The starting design is a 71-residue minibinder with three helices, and it lays the first of them against its target, a contact-dependent growth inhibition system immunity protein from Vibrio sp. MACH09.

Target sequence: MSSVFKYLVESYFYQDWRYEYNSSKELIESFAMSEELDTVTEVKNELMTLSSTSVPPQGFINNLGGNFRPVSEGQSVEEWILMVIEQLDKKNTQSN

Starting binder: SAAERLFYSLKGETIRVLNRARYRIGSPEAVERAYRETLASNLAEVERRGLSFGPELRRAMREEFEAELAR

This is the structural model for those sequences.
Amino acid sequence: MSSVFKYLVESYFYQDWRYEYNSSKELIESFAMSEELDTVTEVKNELMTLSSTSVPPQGFINNLGGNFRPVSEGQSVEEWILMVIEQLDKKNTQSN
Amino acid sequence: SAAERLFYSLKGETIRVLNRARYRIGSPEAVERAYRETLASNLAEVERRGLSFGPELRRAMREEFEAELAR
């Protein structure tokens, strides 16, 4: 059980996350700012693999125990994954 | 509200400290110690700062943090 994306889901997309963050983008910005580079890079790599192979269903975050669906922010799963990858690249380089 | 956002930020940070310890160490004792120390620090910080939380929100914070400790 070594998925770092599952860690992101469980630790940031917890039941009450919308009280802490106004959007999933803000949540991802916080993750990128707060976590070690290796952790951020591994999540980015996992999402790049998902984006390039088979796009998961809208409920994939819920299936990992999280509380978010990309459609709630008007995005397809693929759009959301690409947005996250972009944020992890941008915030990781700026936060260091 | 700003007070609610601060409360959930402290709760969220506690959850993250717990899960970092789980993923890296895997020792139940080390995870529990990290969680208890973080929770105690967060509760003390709220009281030390004299935040304008009403008594209902302050009690809810203690209950939520203690529930997270018991998990």

All structures and outcomes here are computed predictions, and none has been tested by experiment.

Along the binder's first helix, Y8, I15, N19 and Y23 lie against a tyrosine-rich surface, while K11, R16, R20 and R24 form salt bridges with the target's D16, E20, E35 and E36, respectively. Each variant mutates the incumbent, the best binder up to that point, and its mutations are carried forward only if it ranks higher.

## Variant 1

Q: What follows from E to A at position 4, I to E at 15, R to I at 16 and Y to W at 23? E4 has no steady contact, I15 rests on target S11 and Y14, and Y23 on target Y7. R16 hydrogen-bonds to the target's S11 backbone and Y21, lies against its Y12 and pairs with its E20.

A: Computed binding goes down sharply, and the binder cannot be placed reliably. Isoleucine cannot make arginine's polar bonds, and glutamate puts charge into a nonpolar contact, so either could be responsible.

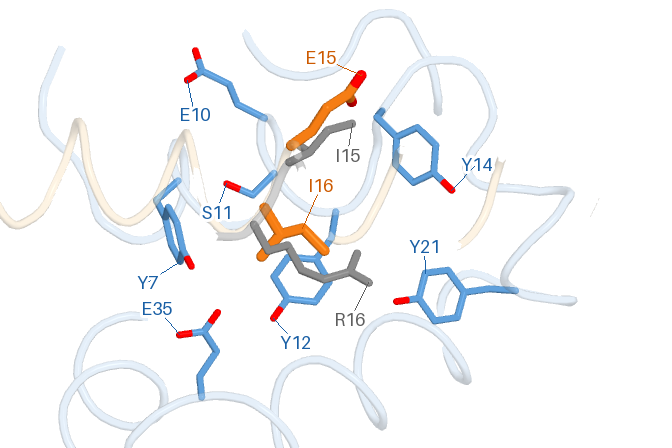
R to I at 16 and I to E at 15 near target S11, Y12 and Y14, with old side chains gray, new ones orange and target residues blue. Only one of the repeated predictions is pictured each time, with dashes for its possible hydrogen bonds; only those that persist from model to model count as bonds in the text.

## Variant 2

Q: How does the binder fare with E to M at position 4, S to T at 9, R to I at 16 and Y to E at 23? E4 is free, S9 grazes target E20, R16 bonds to target S11, E20 and Y21, and Y23 meets target Y7.

A: It is expected to be a much weaker binder, with no dependable pose. Losing R16 is again a suspect, as is losing the ring at 23.

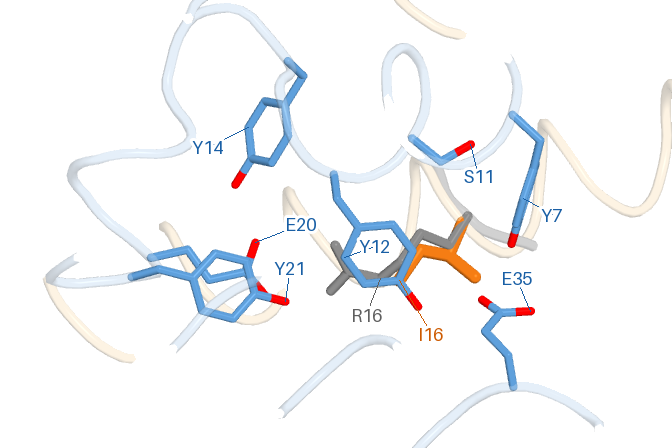
R to I at 16, overlaid on the incumbent's pose, near target S11, E20 and Y21.

## Variant 3

Q: What about S to Y at position 9 and R to K at 20? S9 brushes target E20. R20 lies along target Y7, hydrogen-bonds to it and pairs with target E35.

A: The pair is predicted to be tolerated, and the incumbent stays. Y9 still only brushes target E20. K20 loses the hydrogen bond but keeps the packing and salt bridge, suggesting that a long, positive side chain supplies most of what is needed.

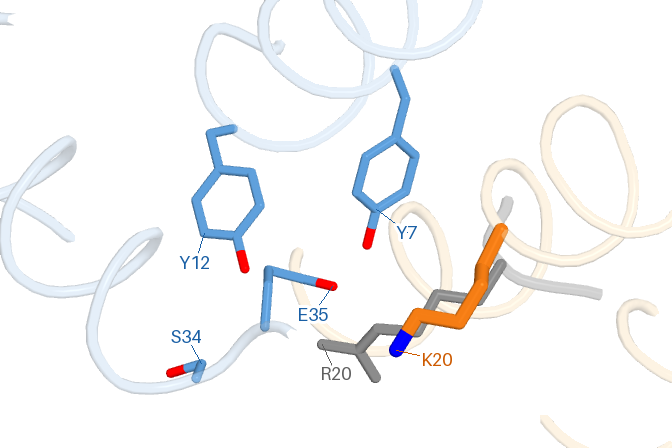
R to K at 20 beside target Y7 and E35.

## Variant 4

Q: What is the effect of R to K at position 16 and R to E at 20? These arginines pair with target E20 and E35, respectively, and both donate hydrogen bonds.

A: The effect is predicted to be severely damaging, leaving the pose uncertain. Glutamate at 20 would face a like charge, and lysine at 16 may be unable to reach all of arginine's partners.

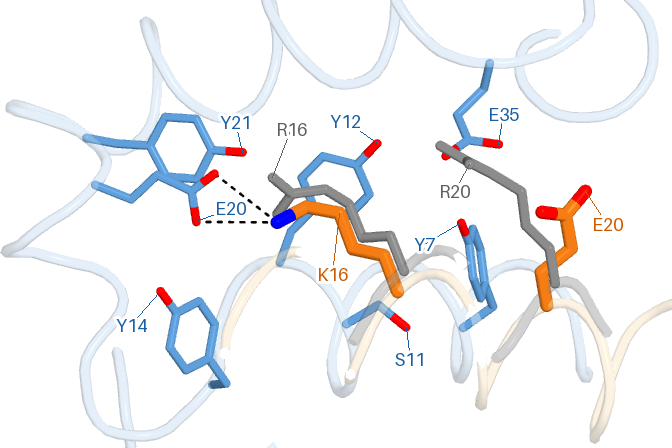
R to K at 16 and R to E at 20 near target Y7, E20 and E35.

## Variant 5

Q: How do R to H at position 5 and R to P at 24 play out? R5 skims target Y19, E20 and N22, while R24 forms a salt bridge with target E36.

A: Computed binding is about unchanged, so neither is kept. H5 rests against target E20 and hydrogen-bonds to its backbone, while P24 makes no steady contact. Binder R22 now pairs with target E10, and Y23 reaches target K6 and E10, which may offset the lost bridge.

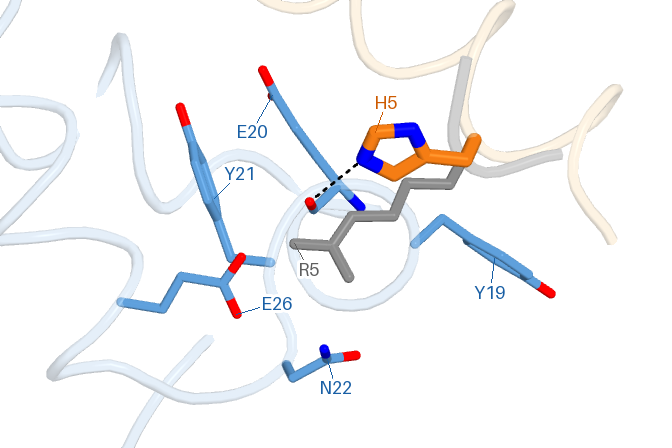
R to H at 5 near target Y19, E20 and N22.

## Variant 6

Q: What comes of F to Y at position 65 and E to L at 68? Both sit in the third helix, without steady target contact.

A: This is expected to be a much stronger binder, and it becomes the incumbent. Neither new residue engages the target, but binder E4 now meets target Y19, R22 pairs with target E10, and Y23 reaches target S3. The mutations may settle the fold behind the binding helix, though the contacts do not reveal how.

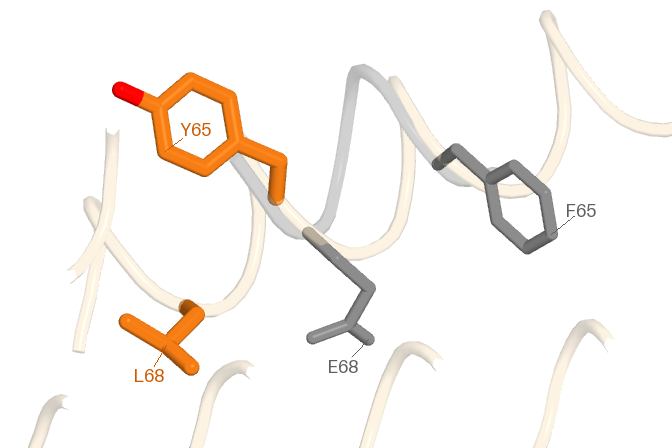
F to Y at 65 and E to L at 68, with the old binder overlaid on the new pose and no target residue nearby.

## Variant 7

Q: What happens with Y to F at position 8, S to L at 9, N to Y at 19 and Y to L at 23? Y8 lies against target D16, Y19 and E20, and S9 against target E20. N19 hydrogen-bonds to target S11, and Y23 to target E10, both also touching target Y7.

A: Computed binding drops steeply, and no clear pose emerges. Trading small or hydrogen-bonding side chains for bulkier or oilier ones may suit this polar surface poorly.

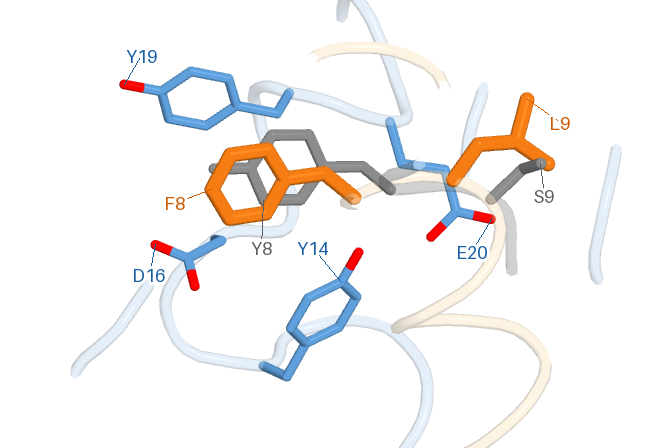
Y to F at 8 and S to L at 9 near target D16, Y19 and E20.

## Variant 8

Q: Where do S to A at position 9 and E to R at 63 lead? S9 rests against target E20, and E63, in the third helix, has no steady contact.

A: They are predicted to be strongly damaging. A9 only grazes target E20, and R63 stays clear. Binder R5 loses the bonds it makes in the incumbent to the target's E20 backbone and E26, and Y23 leaves target S3. Binder K11 and Y23 gain contact with target Y14 and K6, respectively. The helix seems to shift, but either mutation could be the cause.

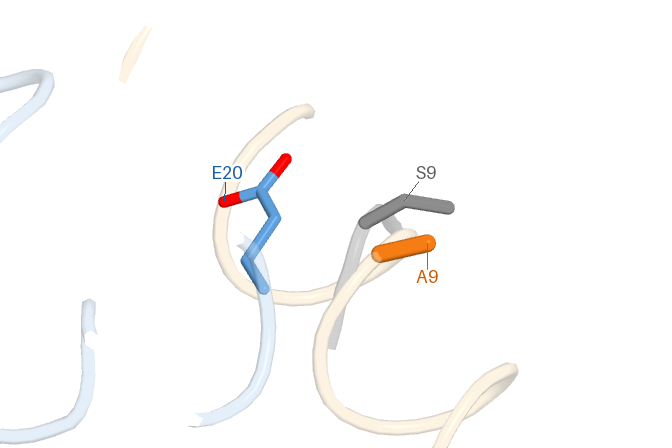
S to A at 9 beside target E20.

## Variant 9

Q: What results from L to E at position 43, G to A at 54, P to D at 55 and E to R at 66? None of these second- and third-helix residues steadily touches the target.

A: The set is predicted to be advantageous and joins Y65 and L68 in a new incumbent. The new residues also stay off the target, while binder Y23 adds contact with target K6. Alanine favors helices more than glycine does, so a steadier scaffold is plausible, but no mutation can be credited alone.

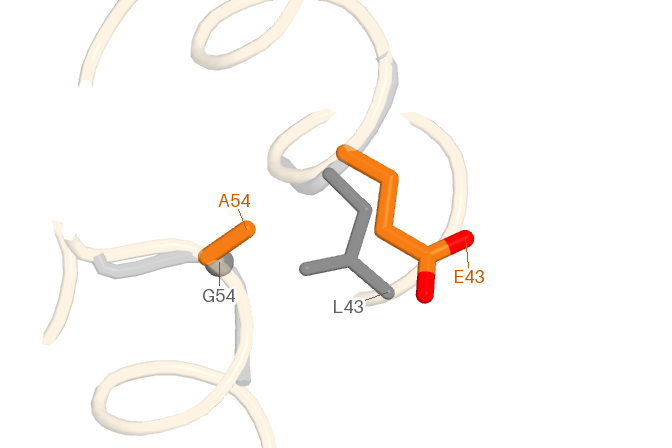
L to E at 43 and G to A at 54, with no target residue nearby.

## Variant 10

Q: What about S to G at position 9 and R to Q at 22? S9 touches target E20, and R22 pairs with target E10.

A: Computed binding goes down. G9 scarcely reaches target E20, Q22 has no steady partner, and binder Y23 slips off target S3. Neutral glutamine cannot form the salt bridge, and glycine may loosen the helix.

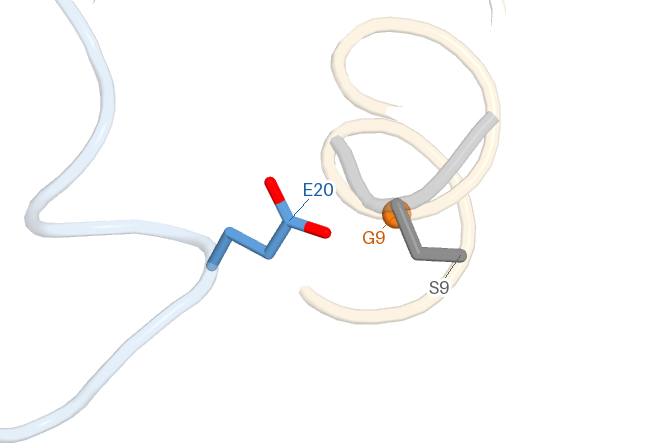
S to G at 9 beside target E20.

## Variant 11

Q: How does the binder respond to R to A at position 5 and R to Y at 16? R5 bonds to the target's E20 backbone and E26, and R16 to its S11, E20 and Y21.

A: A far weaker binder is expected, and its placement is unreliable. Both mutations remove positive charge facing target glutamates, which probably contributes.

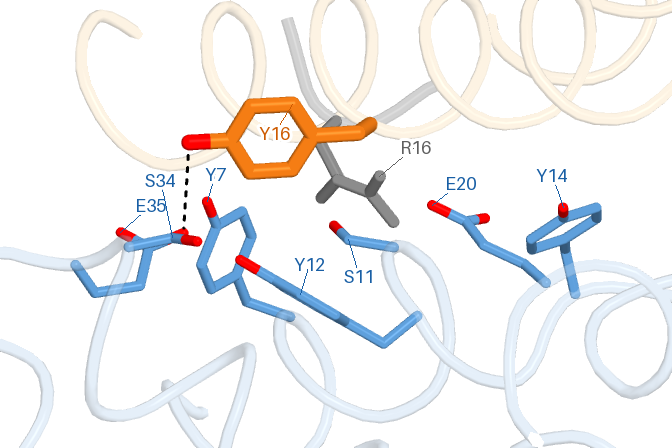
R to Y at 16 near target S11, Y12 and E20.

## Variant 12

Q: What follows from Y to F at position 8, N to S at 19, R to E at 20 and R to Y at 24? Y8 makes a backbone hydrogen bond with target Y14. N19 bonds to target S11, R20 to target Y7 and E35, and R24 now to target T39.

A: The combination is predicted to be highly damaging, with no settled pose. Phenylalanine could keep a backbone bond, so the charge reversal facing target E35 is a likelier culprit, though it is not isolated.

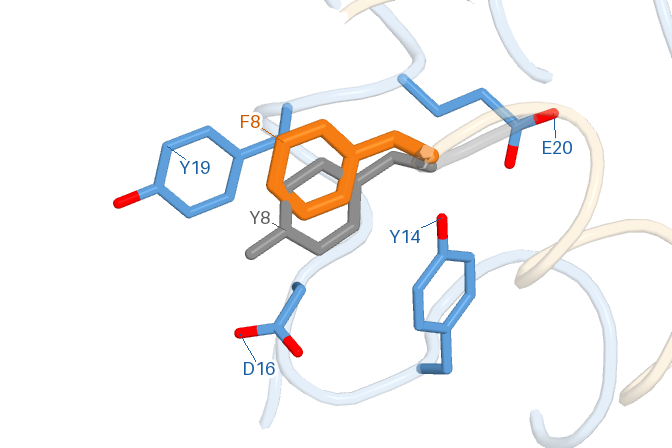
Y to F at 8, overlaid on the incumbent's pose, near target Y14, D16 and Y19.

## Variant 13

Q: What is the effect of R to Y at both positions 16 and 20? The arginines lie against target Y12 and Y7 and pair with target E20 and E35.

A: Computed binding falls a long way, and the docking becomes uncertain. Rings might seem to suit the target's tyrosines, but they cannot replace the salt bridges and may fit less well than flexible arginines.

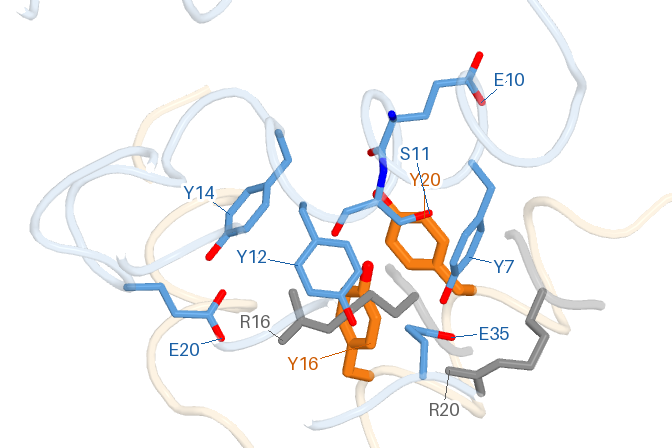
R to Y at 16 and 20, overlaid on the incumbent's pose, near target Y7, Y12, E20 and E35.

## Variant 14

Q: What comes of I to M at position 15, R to K at 20 and 22, and Y to D at 23? I15 rests on target S11 and Y14, R20 engages target Y7 and E35, and R22 target E10. Y23 covers target S3, K6, Y7 and E10.

A: This variant is expected to be a much weaker binder. M15 keeps its contacts and K20 its salt bridge, and binder R24 gains a bridge to target E36. However, K22 loses target E10, and D23 merely grazes target Y7. Since K20 was tolerated earlier, the losses at 22 and 23 are the likelier causes.

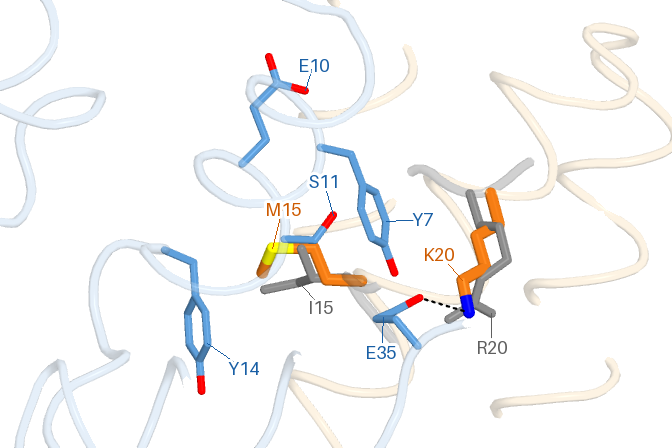
I to M at 15 and R to K at 20 near target Y7, S11, Y14 and E35.

## Variant 15

Q: How do E to Y at position 4 and Y to W at 23 fare? E4 leans on target Y19. Y23 covers target S3, K6 and Y7 and hydrogen-bonds to target E10.

A: They are predicted to be damaging. Y4 has no steady contact, and W23 touches target V4 instead of tyrosine's partners, although binder R24 gains a bridge to target E36. The larger ring, lacking a hydroxyl, apparently cannot sit the same way.

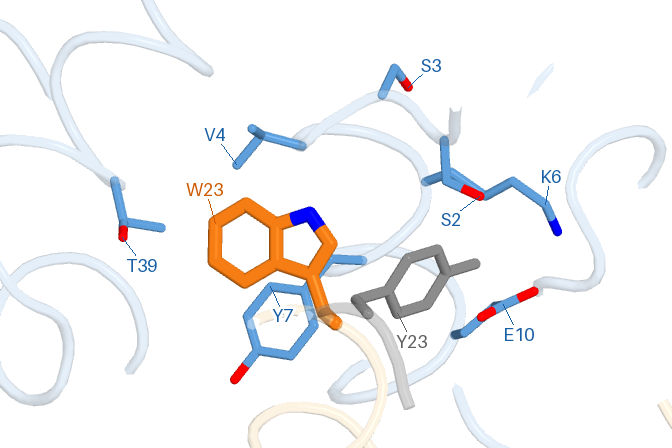
Y to W at 23 near target S3, V4, K6, Y7 and E10.

## Variant 16

Q: What happens with G to V at position 12, I to L at 15, R to E at 20 and Y to R at 23? G12 skims target S11, Y14 and E20, and I15 rests on the first two. R20 pairs with target E35, and Y23 spans target S3 to E10.

A: Computed binding goes down heavily, and the binder has no reliable position. Valine may crowd the close approach at 12, adding to the reversed charge at 20 and the lost ring at 23.

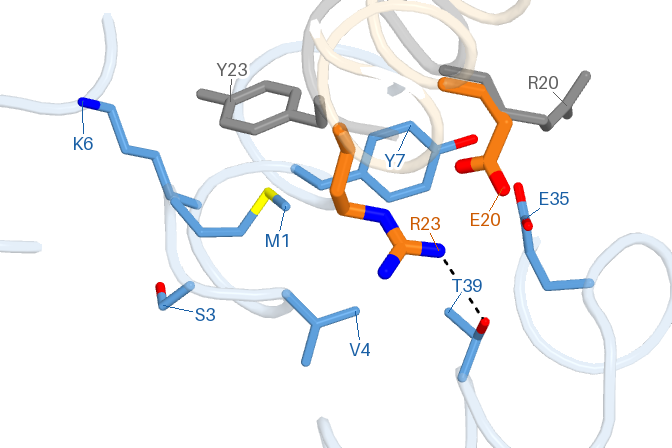
Y to R at 23 and R to E at 20 near target K6, Y7 and E35.

## Variant 17

Q: What results from I to K at position 15 and R to M at 20? I15 lies against target S11 and Y14, and R20 bonds to target Y7 and E35.

A: The binder is expected to be far weaker, with its pose in doubt. Methionine offers length without the charge to pair with target E35, and lysine may bring unwanted charge against target Y14.

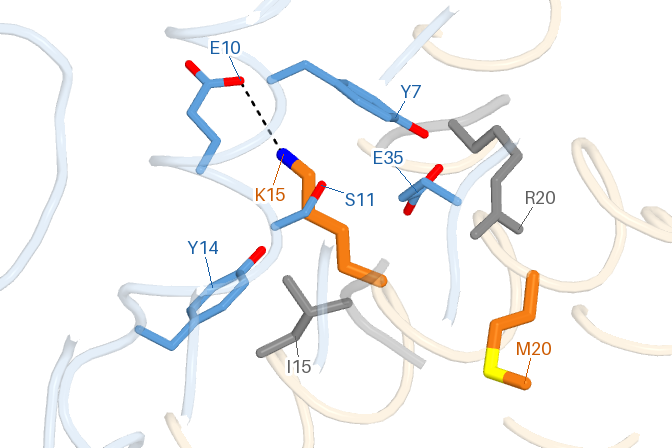
I to K at 15 and R to M at 20 near target Y7, S11, Y14 and E35.

## Variant 18

Q: Where do E to D at position 4, R to L at 5, G to E at 12 and Y to K at 23 lead? E4 touches target Y19, R5 pairs with target E26, G12 skims target E20, and Y23 covers target K6, Y7 and E10.

A: Together they are predicted to be very damaging, and no trustworthy pose is found. Glutamate at 12 and lysine at 23 could each meet a like charge, while leucine forfeits the salt bridge at 5.

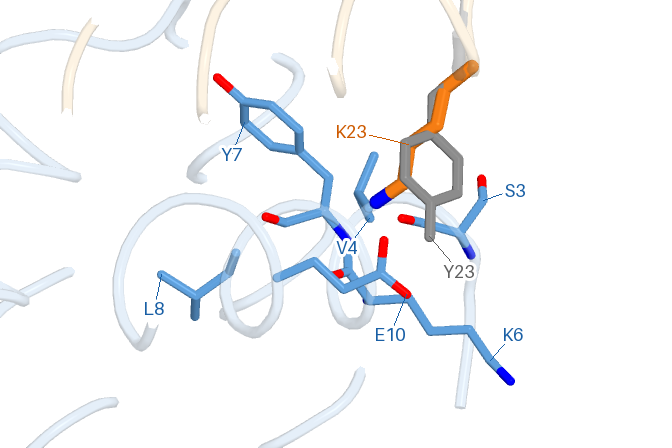
Y to K at 23, overlaid on the incumbent's pose, near target K6, Y7 and E10.

## What the predictions favor

The best design is variant 9, which carries E43, A54, D55, Y65, R66 and L68. It has a confidently modelled interface and is expected to be a much stronger binder than the start, with its binding helix unchanged in sequence.

Final binder: SAAERLFYSLKGETIRVLNRARYRIGSPEAVERAYRETLASNEAEVERRGLSFADELRRAMREEYRALLAR

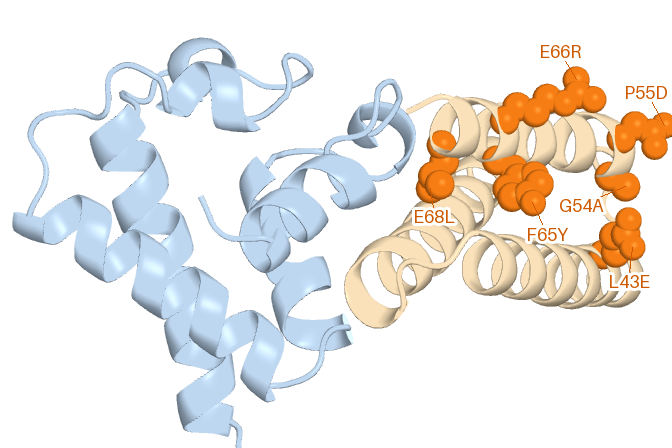
The final complex, with the target pale blue, the binder pale orange and side chains that differ from the start as orange spheres.

The predictions favor a helix that offers long, positive side chains to the target's acidic residues. Binder R16 pairs with target E20 and hydrogen-bonds to target S11 and Y21, and every variant replacing it loses its pose. Position 20 suits arginine or lysine, lying along target Y7 and reaching target E35. Binder R5, K11 and R22 add bridges to target E26, D16 and E10, while R24 appears more dispensable.

Among these charges, the favored binder has tyrosine at 8 against target Y19, a nonpolar residue at 15 against target Y14, asparagine at 19 bonding to target S11, and tyrosine at 23 spanning target S3, K6, Y7 and E10. Because mutations always come in groups, these individual preferences are inferences.

The predictions argue against acidic or neutral replacements at 16 and 20, charge at 15, giving up tyrosine at 23 and, more tentatively, enlarging G12 or shrinking S9. They favor preserving this face and seeking gains in the helices behind it.